# Swapping residues in a nanobody against a putative zinc-binding protein

The target was a putative zinc-binding protein from Pseudodesulfovibrio, possibly just one domain of it: MAGDPKFAKLIFSCSGCADVGEIADQTARRLTRDGVGRMFCLASMAAGIEKKIKIAQDADKVLVMDGCPLDCASKTLAAADIPWTARLRMTDQGFDKGESPATPERIDLAADIARKAFES

The starting nanobody, numbered sequentially like the target: QVQLQESGGGLVQPGGSLRLSCAASGDISSDDYMGWYRQAPGHQRELVAVKISEDRAIYTESVKGRFTISRDNARKMVYLQMNSLKPEDTAVYYCNALDLRRALLGEPDASYWGQGTQVTVSS

The predicted pose of the binder on its target:
């Protein structure tokens, strides 16, 4: 039986305080508003909320977006046994930590890359 | 394994024009993103323009209508036509390329930078 289509495409983002973490977070929210996928609660994965973990494990596609090489979002999903189908890191896209404010144009660029990650 | 070389910077009066060029060598695909960033002294590096497809580009608000990014995939070139230049446009302009396939695979170092070219707008 297929999972709930409401949760077929999930997006998790880093919620750290760094500017590149903000880019990841704002991009996830942008993708949700645009109907590309649904931003899901990273904190509930870390907190071990079983119902939400099951929803995430049953998703067709999971995009995880980290800000920097610490990979906090990816590590959180791994610890909860949630696989991803795509993973992006903002610092791999030309955004240097501490030097990349979350401007509209940077979020536009990150969102374009993220849409392509979902389509592949 | 991508090298980028900028050219076309210089000194120009307010209201003037310059055309920056960036030559890419190495393993760059027509699907990769190429663009321009700039950094003025005492400021963070700012995204200026990025060519994301043949039909679409991203611009920072302050340059819309004045700057145009274009790309010649056969020659592996990206250009920035800068019109109606203002003193606020004074900066070092850096060419950037993003290896989209490596970025989508989550591989490190998917982004490449040129050495920069100085643009000075002064009366």
């Amino acid at each position: 039986m297929a999972g709930d289509p409401k949760f077929a495409k999930l997006i998790f983002s880093c919620s750290g305080c760094a500017d590149v973490g903000e880019i990841a977070d704002q991009t996830a929210r942008r993708l949700t508003r645009d109907g590309v996928g649904r931003m899901f609660c990273l904190a509930s994965m870390a907190a071990g909320i079983e119902k939400k973990i099951k929803i995430a494990q049953d998703a067709d596609k999971v995009l995880v977006m980290d800000g920097c090489p610490l990979d906090c979002a990816s590590k959180t999903l791994a610890a909860a046994d949630i696989p991803w189908t795509a993973r992006l890191r903002m610092t791999d896209q030309g955004f240097d930590k501490g030097e990349s404010p979350a401007t509209p144009e940077r979020i536009d660029l990150a969102a374009d890359i993220a849409r392509k990650a979902f389509e592949s | 394994q991508v090298q980028l070389q900028e050219s076309g910077g210089g000194l120009v009066q307010p209201g003037g024009s310059l055309r920056l060029s960036c030559a890419a060598s190495g393993d760059i695909s027509s699907d990769d993103y190429m663009g321009w960033y700039r950094q003025a002294p005492g400021h963070q590096r700012e995204l200026v323009a990025v060519k994301i497809s043949e039909d679409r580009a991203i611009y920072t608000e302050s340059v819309k209508g004045r700057f145009t990014i274009s790309r010649d995939n056969a020659r592996k070139m990206v250009y920035l036509q800068m019109n109606s230049l203002k003193p606020e446009d004074t900066a070092v302009y850096y060419c950037n390329a993003l290896d989209l396939r490596r970025a989508l695979l989550g591989e490190p170092d998917a982004s490449y930078w040129g050495q920069g070219t100085q643009v000075t707008v002064s009366s």

All structures and binding effects here were computed and would need experiments to confirm them.

## Trial 1: L98I

The binder's L98, in CDR3, rested against the target's Q93 and I113. The sequence containing L98I was predicted to bind about as tightly as the starting design, which remained the parent. Isoleucine reached the same residues, suggesting that the position of the side chain's branch mattered little here.

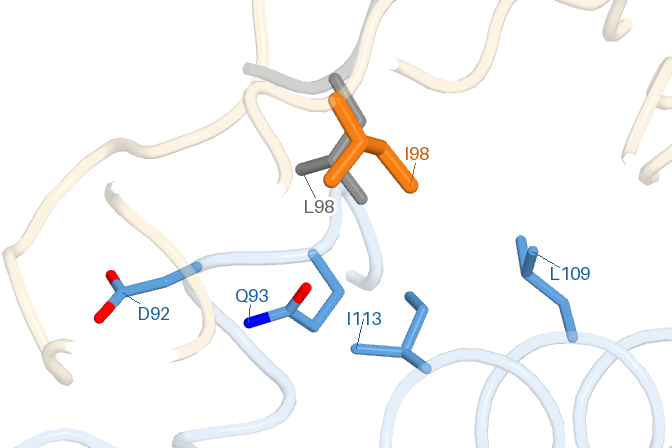
L98I beside the target's Q93 and I113, with the old side chain gray, the new one orange and target residues blue. Throughout, dashed lines are the polar contacts of just the one model drawn; the description keeps to bonds found in a majority of the models.

## Trial 2: L104W

Further along CDR3, L104 lay against K116 and A117 on a target helix. The L104W form gripped the target far less tightly in the model and was dropped. Tryptophan kept the A117 contact but lost K116. Its broad, rigid ring probably could not settle against the helix as leucine had.

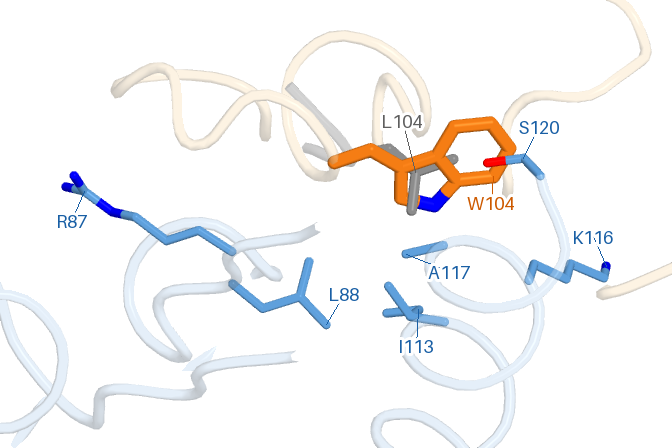
L104W with the target's I113, K116 and A117.

## Trial 3: E107Y

The binder's E107, also in CDR3, only grazed the target's D92. Set against the parent, E107Y was predicted to be a roughly equivalent binder and was not kept. Tyrosine was just as peripheral, which may explain why removing a negative charge near an aspartate brought no benefit.

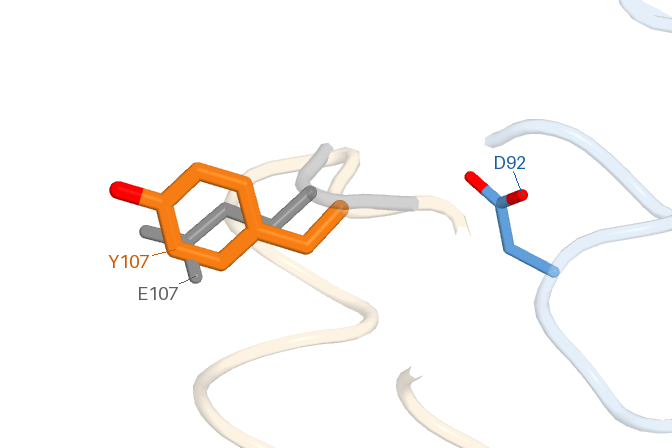
E107Y near the target's D92.

## Trial 4: I58Y

In CDR2, I58 nestled against the target's helical residues E105, D108 and L109. Swapping it for tyrosine greatly destabilized the predicted complex, so isoleucine stayed. The variant could not be placed reliably on the target, leaving no new contacts to trust. A phenol ring may simply have been too large for the space.

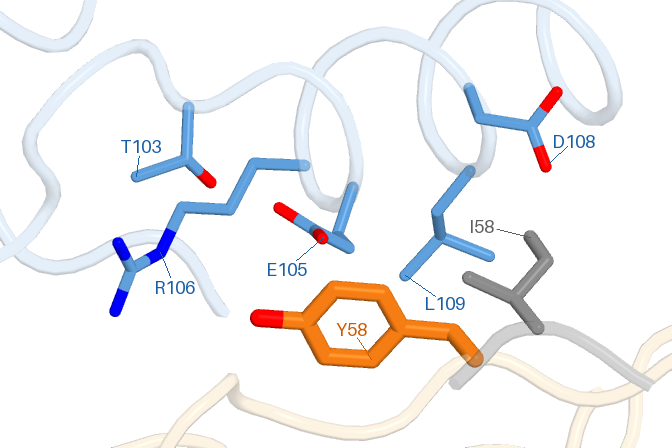
I58Y with the target's E105, D108 and L109.

## Trial 5: L98V

The binder's L98 still touched the target's Q93 and I113. With L98V, predicted binding was essentially unchanged, and the parent stood. The shorter valine held Q93 but no longer reached I113, and neither did the binder's L100. New backbone hydrogen bonds from the binder's L104 and G106 to the target's R87 may have offset those losses.

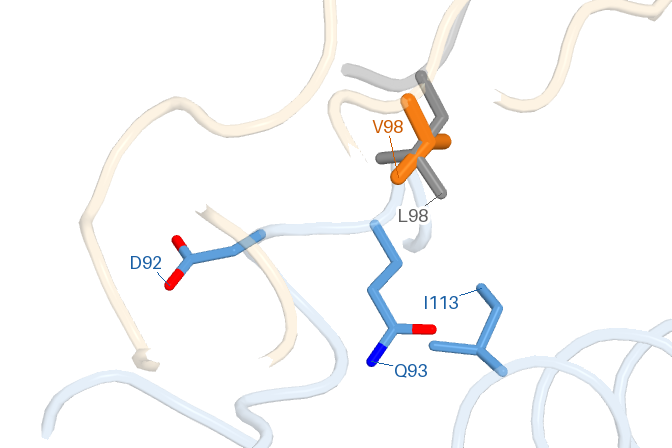
L98V with the target's D92, Q93 and I113.

## Trial 6: G106W

G106 in CDR3 made only glancing contact with the target's R87, R89 and D92. The G106W form was expected to grip less tightly and was set aside. Yet tryptophan lay against the target's W84 and R87 and hydrogen-bonded to the R87 backbone. Those gains did not explain the result, though the loop may have needed glycine's flexibility or small size.

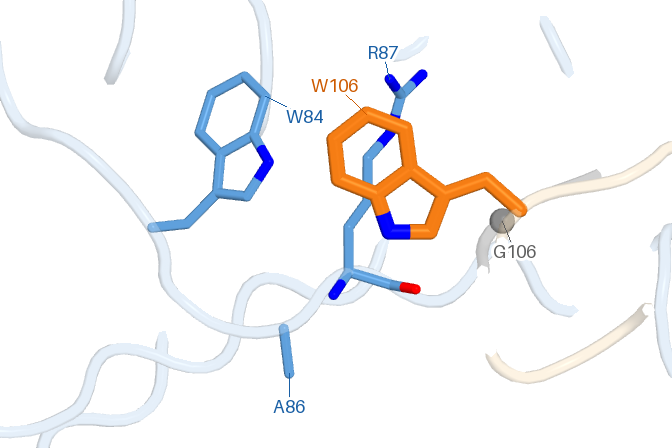
G106W beside the target's W84, A86 and R87.

## Trial 7: S111A

The binder's S111, late in CDR3, brushed the target's D92, Q93 and G94. S111A was predicted to be a stronger binder and became the new parent. Alanine touched those residues just as lightly, while the binder's L104 gained contact with the target's I113. Removing a hydroxyl that had no hydrogen-bond partner on the target may have helped the loop settle.

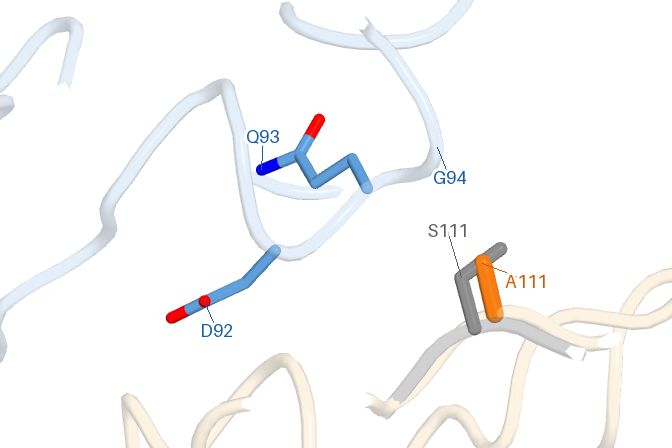
S111A next to the target's D92, Q93 and G94.

## Trial 8: I58Y

In the parent carrying S111A, I58 still met the target's E105, D108 and L109. Tyrosine again destabilized the modelled complex severely and was discarded. As before, no dependable binding arrangement emerged. The change in CDR3 had apparently done nothing to make room for a ring in CDR2.

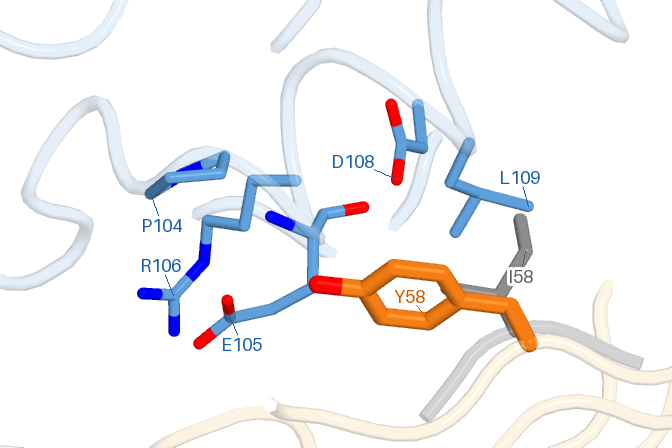
I58Y laid onto the parent's pose, with the target's E105, D108 and L109.

## Trial 9: Y33L

Y33 in CDR1 pressed against the target's L109 and I113 and hydrogen-bonded to its D112 and K116. The sequence containing Y33L was predicted to bind far more loosely, so tyrosine stayed. Of those partners, leucine retained only I113. Tyrosine probably suited this helix because its ring covered the hydrophobic residues while its hydroxyl engaged the charged ones.

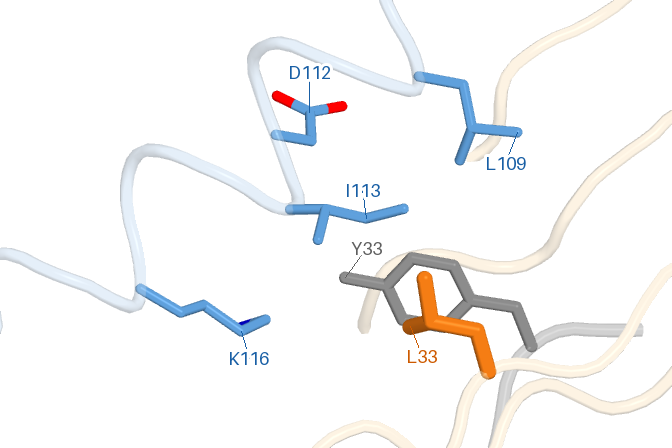
Y33L facing the target's L109, D112, I113 and K116.

## Trial 10: G106W

With S111A in place, the binder's G106 still skimmed the target's R87, R89 and D92. The G106W form again had a weaker computed grip and was not kept. Tryptophan made the same contacts with the target's W84 and R87 as before, but the binder's L104 came away from the target's I113 and K116. Accommodating the ring may have displaced the neighboring part of the loop.

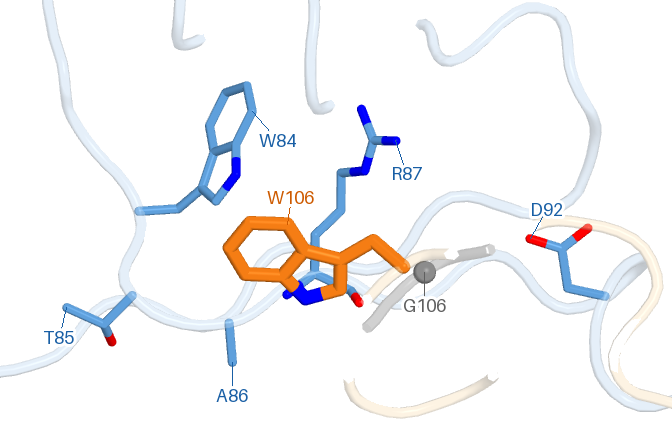
G106W with the target's W84, R87 and D92.

## Trial 11: I58A

The binder's I58 bridged the target's E105, D108 and L109. Compared with the parent, I58A was a much weaker binder by prediction and was dropped. Alanine still touched both acidic residues but fell short of L109, and the binder's L104 also lost contact with the target's I113 and K116. Together with the tyrosine trials, this suggested that position 58 needed a medium-sized hydrophobic side chain to reach L109 without crowding.

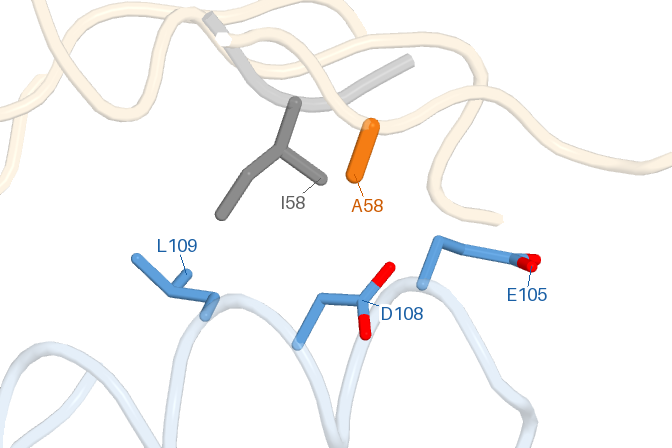
I58A with the target's E105, D108 and L109.

## Trial 12: A111N

The binder's A111 sat lightly against the target's D92, Q93 and G94. Asparagine here sharply destabilized the predicted complex, and alanine was retained. Direct contacts stayed faint, but the binder's L104 lost the target's I113, and its framework residue L47 lost the target's R106. Since alanine had also outdone serine, the site seemed to prefer a small nonpolar group, although the contacts hardly accounted for so large a drop.

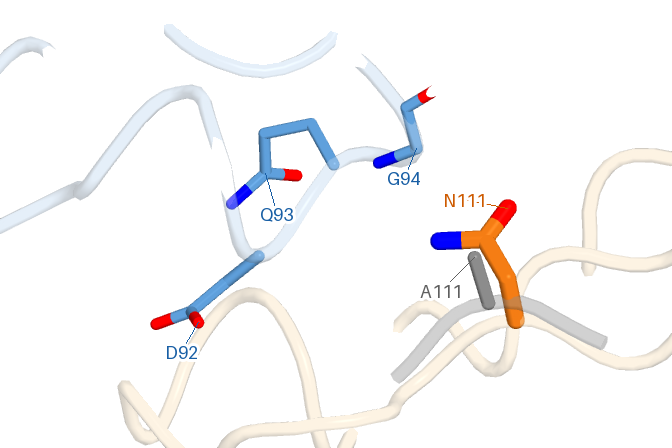
A111N near the target's D92, Q93 and G94.

## Trial 13: L100M

L100 in CDR3 leaned on the target's I113. The sequence containing L100M was predicted to bind more tightly and became the parent, carrying S111A with it. Methionine only grazed I113, while the binder's Y33 traded its contact with I113 for closer contact with the target's D112. These shifts offered no clear explanation, though an unbranched, flexible side chain may have fitted more easily.

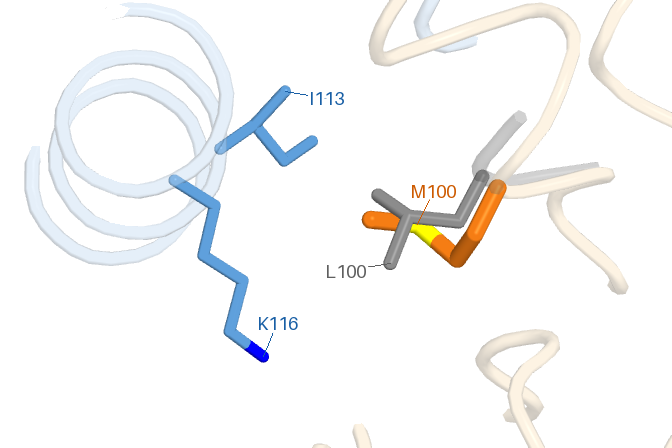
L100M beside the target's I113 and K116.

## Trial 14: I52L

In this parent, I52 in CDR2 had only a light touch on the target's L109, D112 and K116. The I52L form gripped about as tightly in the model and was not carried forward. Leucine lay more firmly against D112, but a hydrocarbon probably had little to gain from an aspartate.

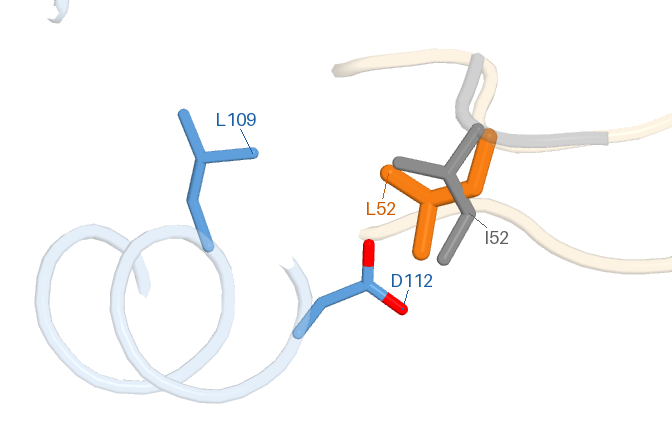
I52L with the target's L109 and D112.

## Trial 15: I52Y

The binder's I52 remained at the fringe of the target's L109, D112 and K116. Against the parent, I52Y was predicted to be a far weaker binder, so isoleucine stayed. Tyrosine settled against D112, and the salt bridge from the binder's R56 to that aspartate disappeared. Leucine had touched D112 without this cost, so the bulkier ring probably crowded out the charge pair.

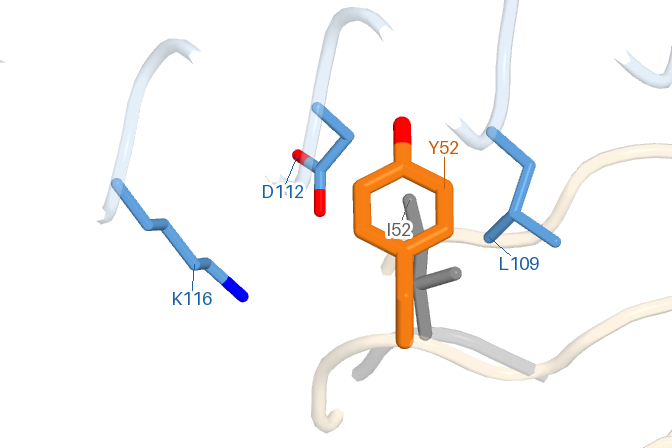
I52Y with the target's L109, D112 and K116.

## Trial 16: G106R

The binder's G106 hovered by the target's D92 and the strand running from R87 to R89. G106R destabilized the computed complex and was discarded. Arginine lay against the target's R87, bringing positive charges together, and the binder's L104 lost the target's I113. Repulsion may have contributed, but uncharged tryptophan had also fared worse, pointing to added bulk or lost flexibility as the shared problem.

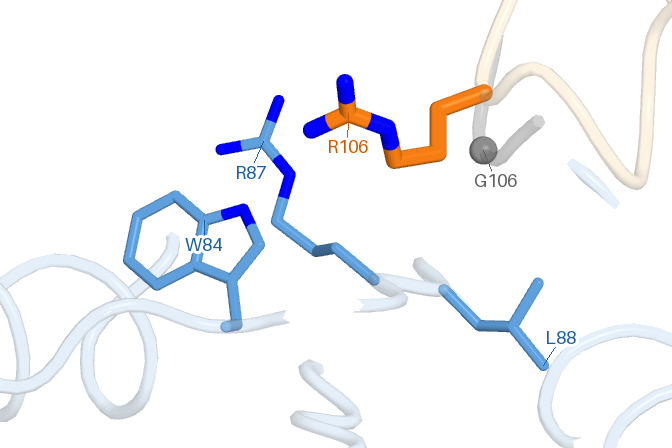
G106R beside the target's W84, R87 and L88.

## Trial 17: A103I

A103 in CDR3 made slight contact with the target's L88 and I113. The sequence containing A103I was predicted to bind more tightly and became the parent. Isoleucine reached the target's D92 and Q93, probably filling space that alanine had left open. The binder's Y33 also lay closer against the target's I113 and K116, although it gave up its hydrogen bond to K116.

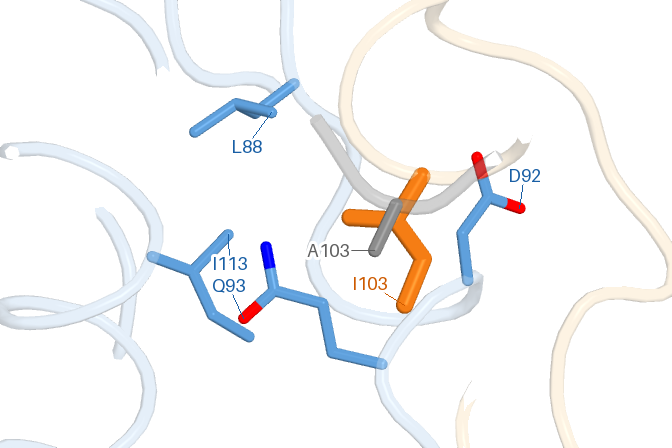
A103I among the target's L88, D92, Q93 and I113.

## Trial 18: L98P

By now the binder's L98 rested mainly on the target's Q93. The L98P form had a far weaker predicted grip and was dropped, with no reliable placement on the target. Isoleucine and valine had both been tolerated, so the trouble probably lay in the backbone. Proline restricts its shape and removes a hydrogen-bond donor, which could have distorted the base of CDR3.

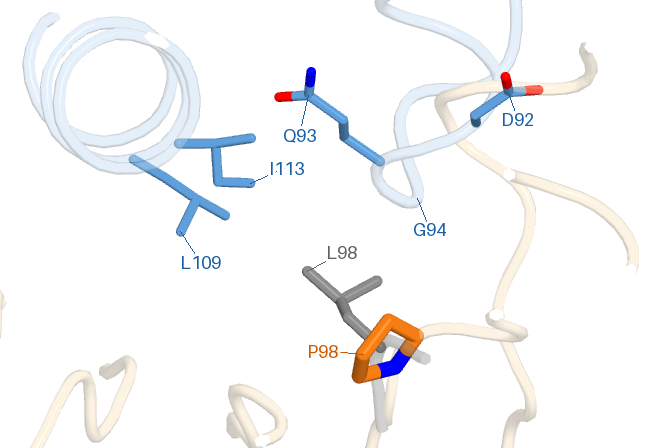
L98P laid onto the parent's pose, with the target's D92, Q93 and I113.

## The final design

The best design combined L100M+A103I+S111A, all in CDR3. It was predicted to bind far better than the starting nanobody, with a confidently modelled interface.

Its sequence was: QVQLQESGGGLVQPGGSLRLSCAASGDISSDDYMGWYRQAPGHQRELVAVKISEDRAIYTESVKGRFTISRDNARKMVYLQMNSLKPEDTAVYYCNALDMRRILLGEPDAAYWGQGTQVTVSS

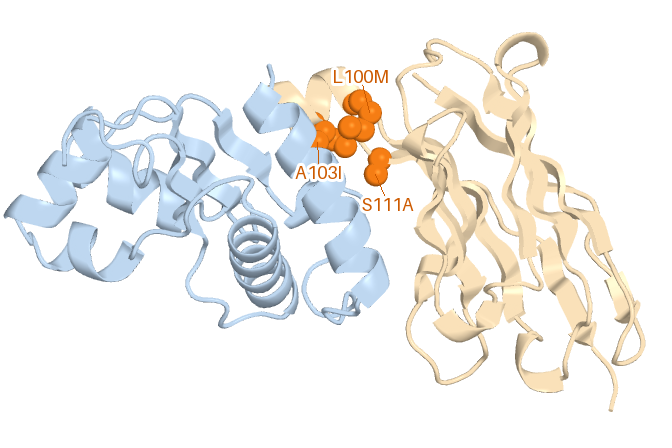
The whole final complex, with the target pale blue, the binder pale orange and the side chains that differ from the start shown as orange spheres.

## What this target wants from a binder

The predictions favored a close fit along the target's helix from E105 to A117, where hydrophobic L109 and I113 sat among charged residues. On the binder, that meant tyrosine at 33 for both contact and hydrogen bonding, isoleucine at 58 to reach L109, and leucine at 104 against K116 and A117. Isoleucine or leucine at 52 left room for the salt bridge between the binder's R56 and the target's D112.

The framework also contributed, though no trial tested it. The binder's Q44 and T60 hydrogen-bonded to the target's G98 backbone and E105, respectively. Its R45 paired with the target's D96, and its L47 and V50 covered the target's L109.

Within CDR3, the models preferred methionine at 100 near the target's I113, isoleucine at 103 against its D92 and Q93, and a small nonpolar alanine at 111. Glycine suited 106, where its backbone hydrogen-bonded to the target's R87 and R89. Position 98 accepted leucine, isoleucine or valine, and 107 took glutamate or tyrosine.

The predictions argued against aromatic rings at binder positions 52, 58, 104 and 106, and against shrinking Y33 or I58. Arginine at 106, asparagine at 111 and proline at 98 were also disfavored.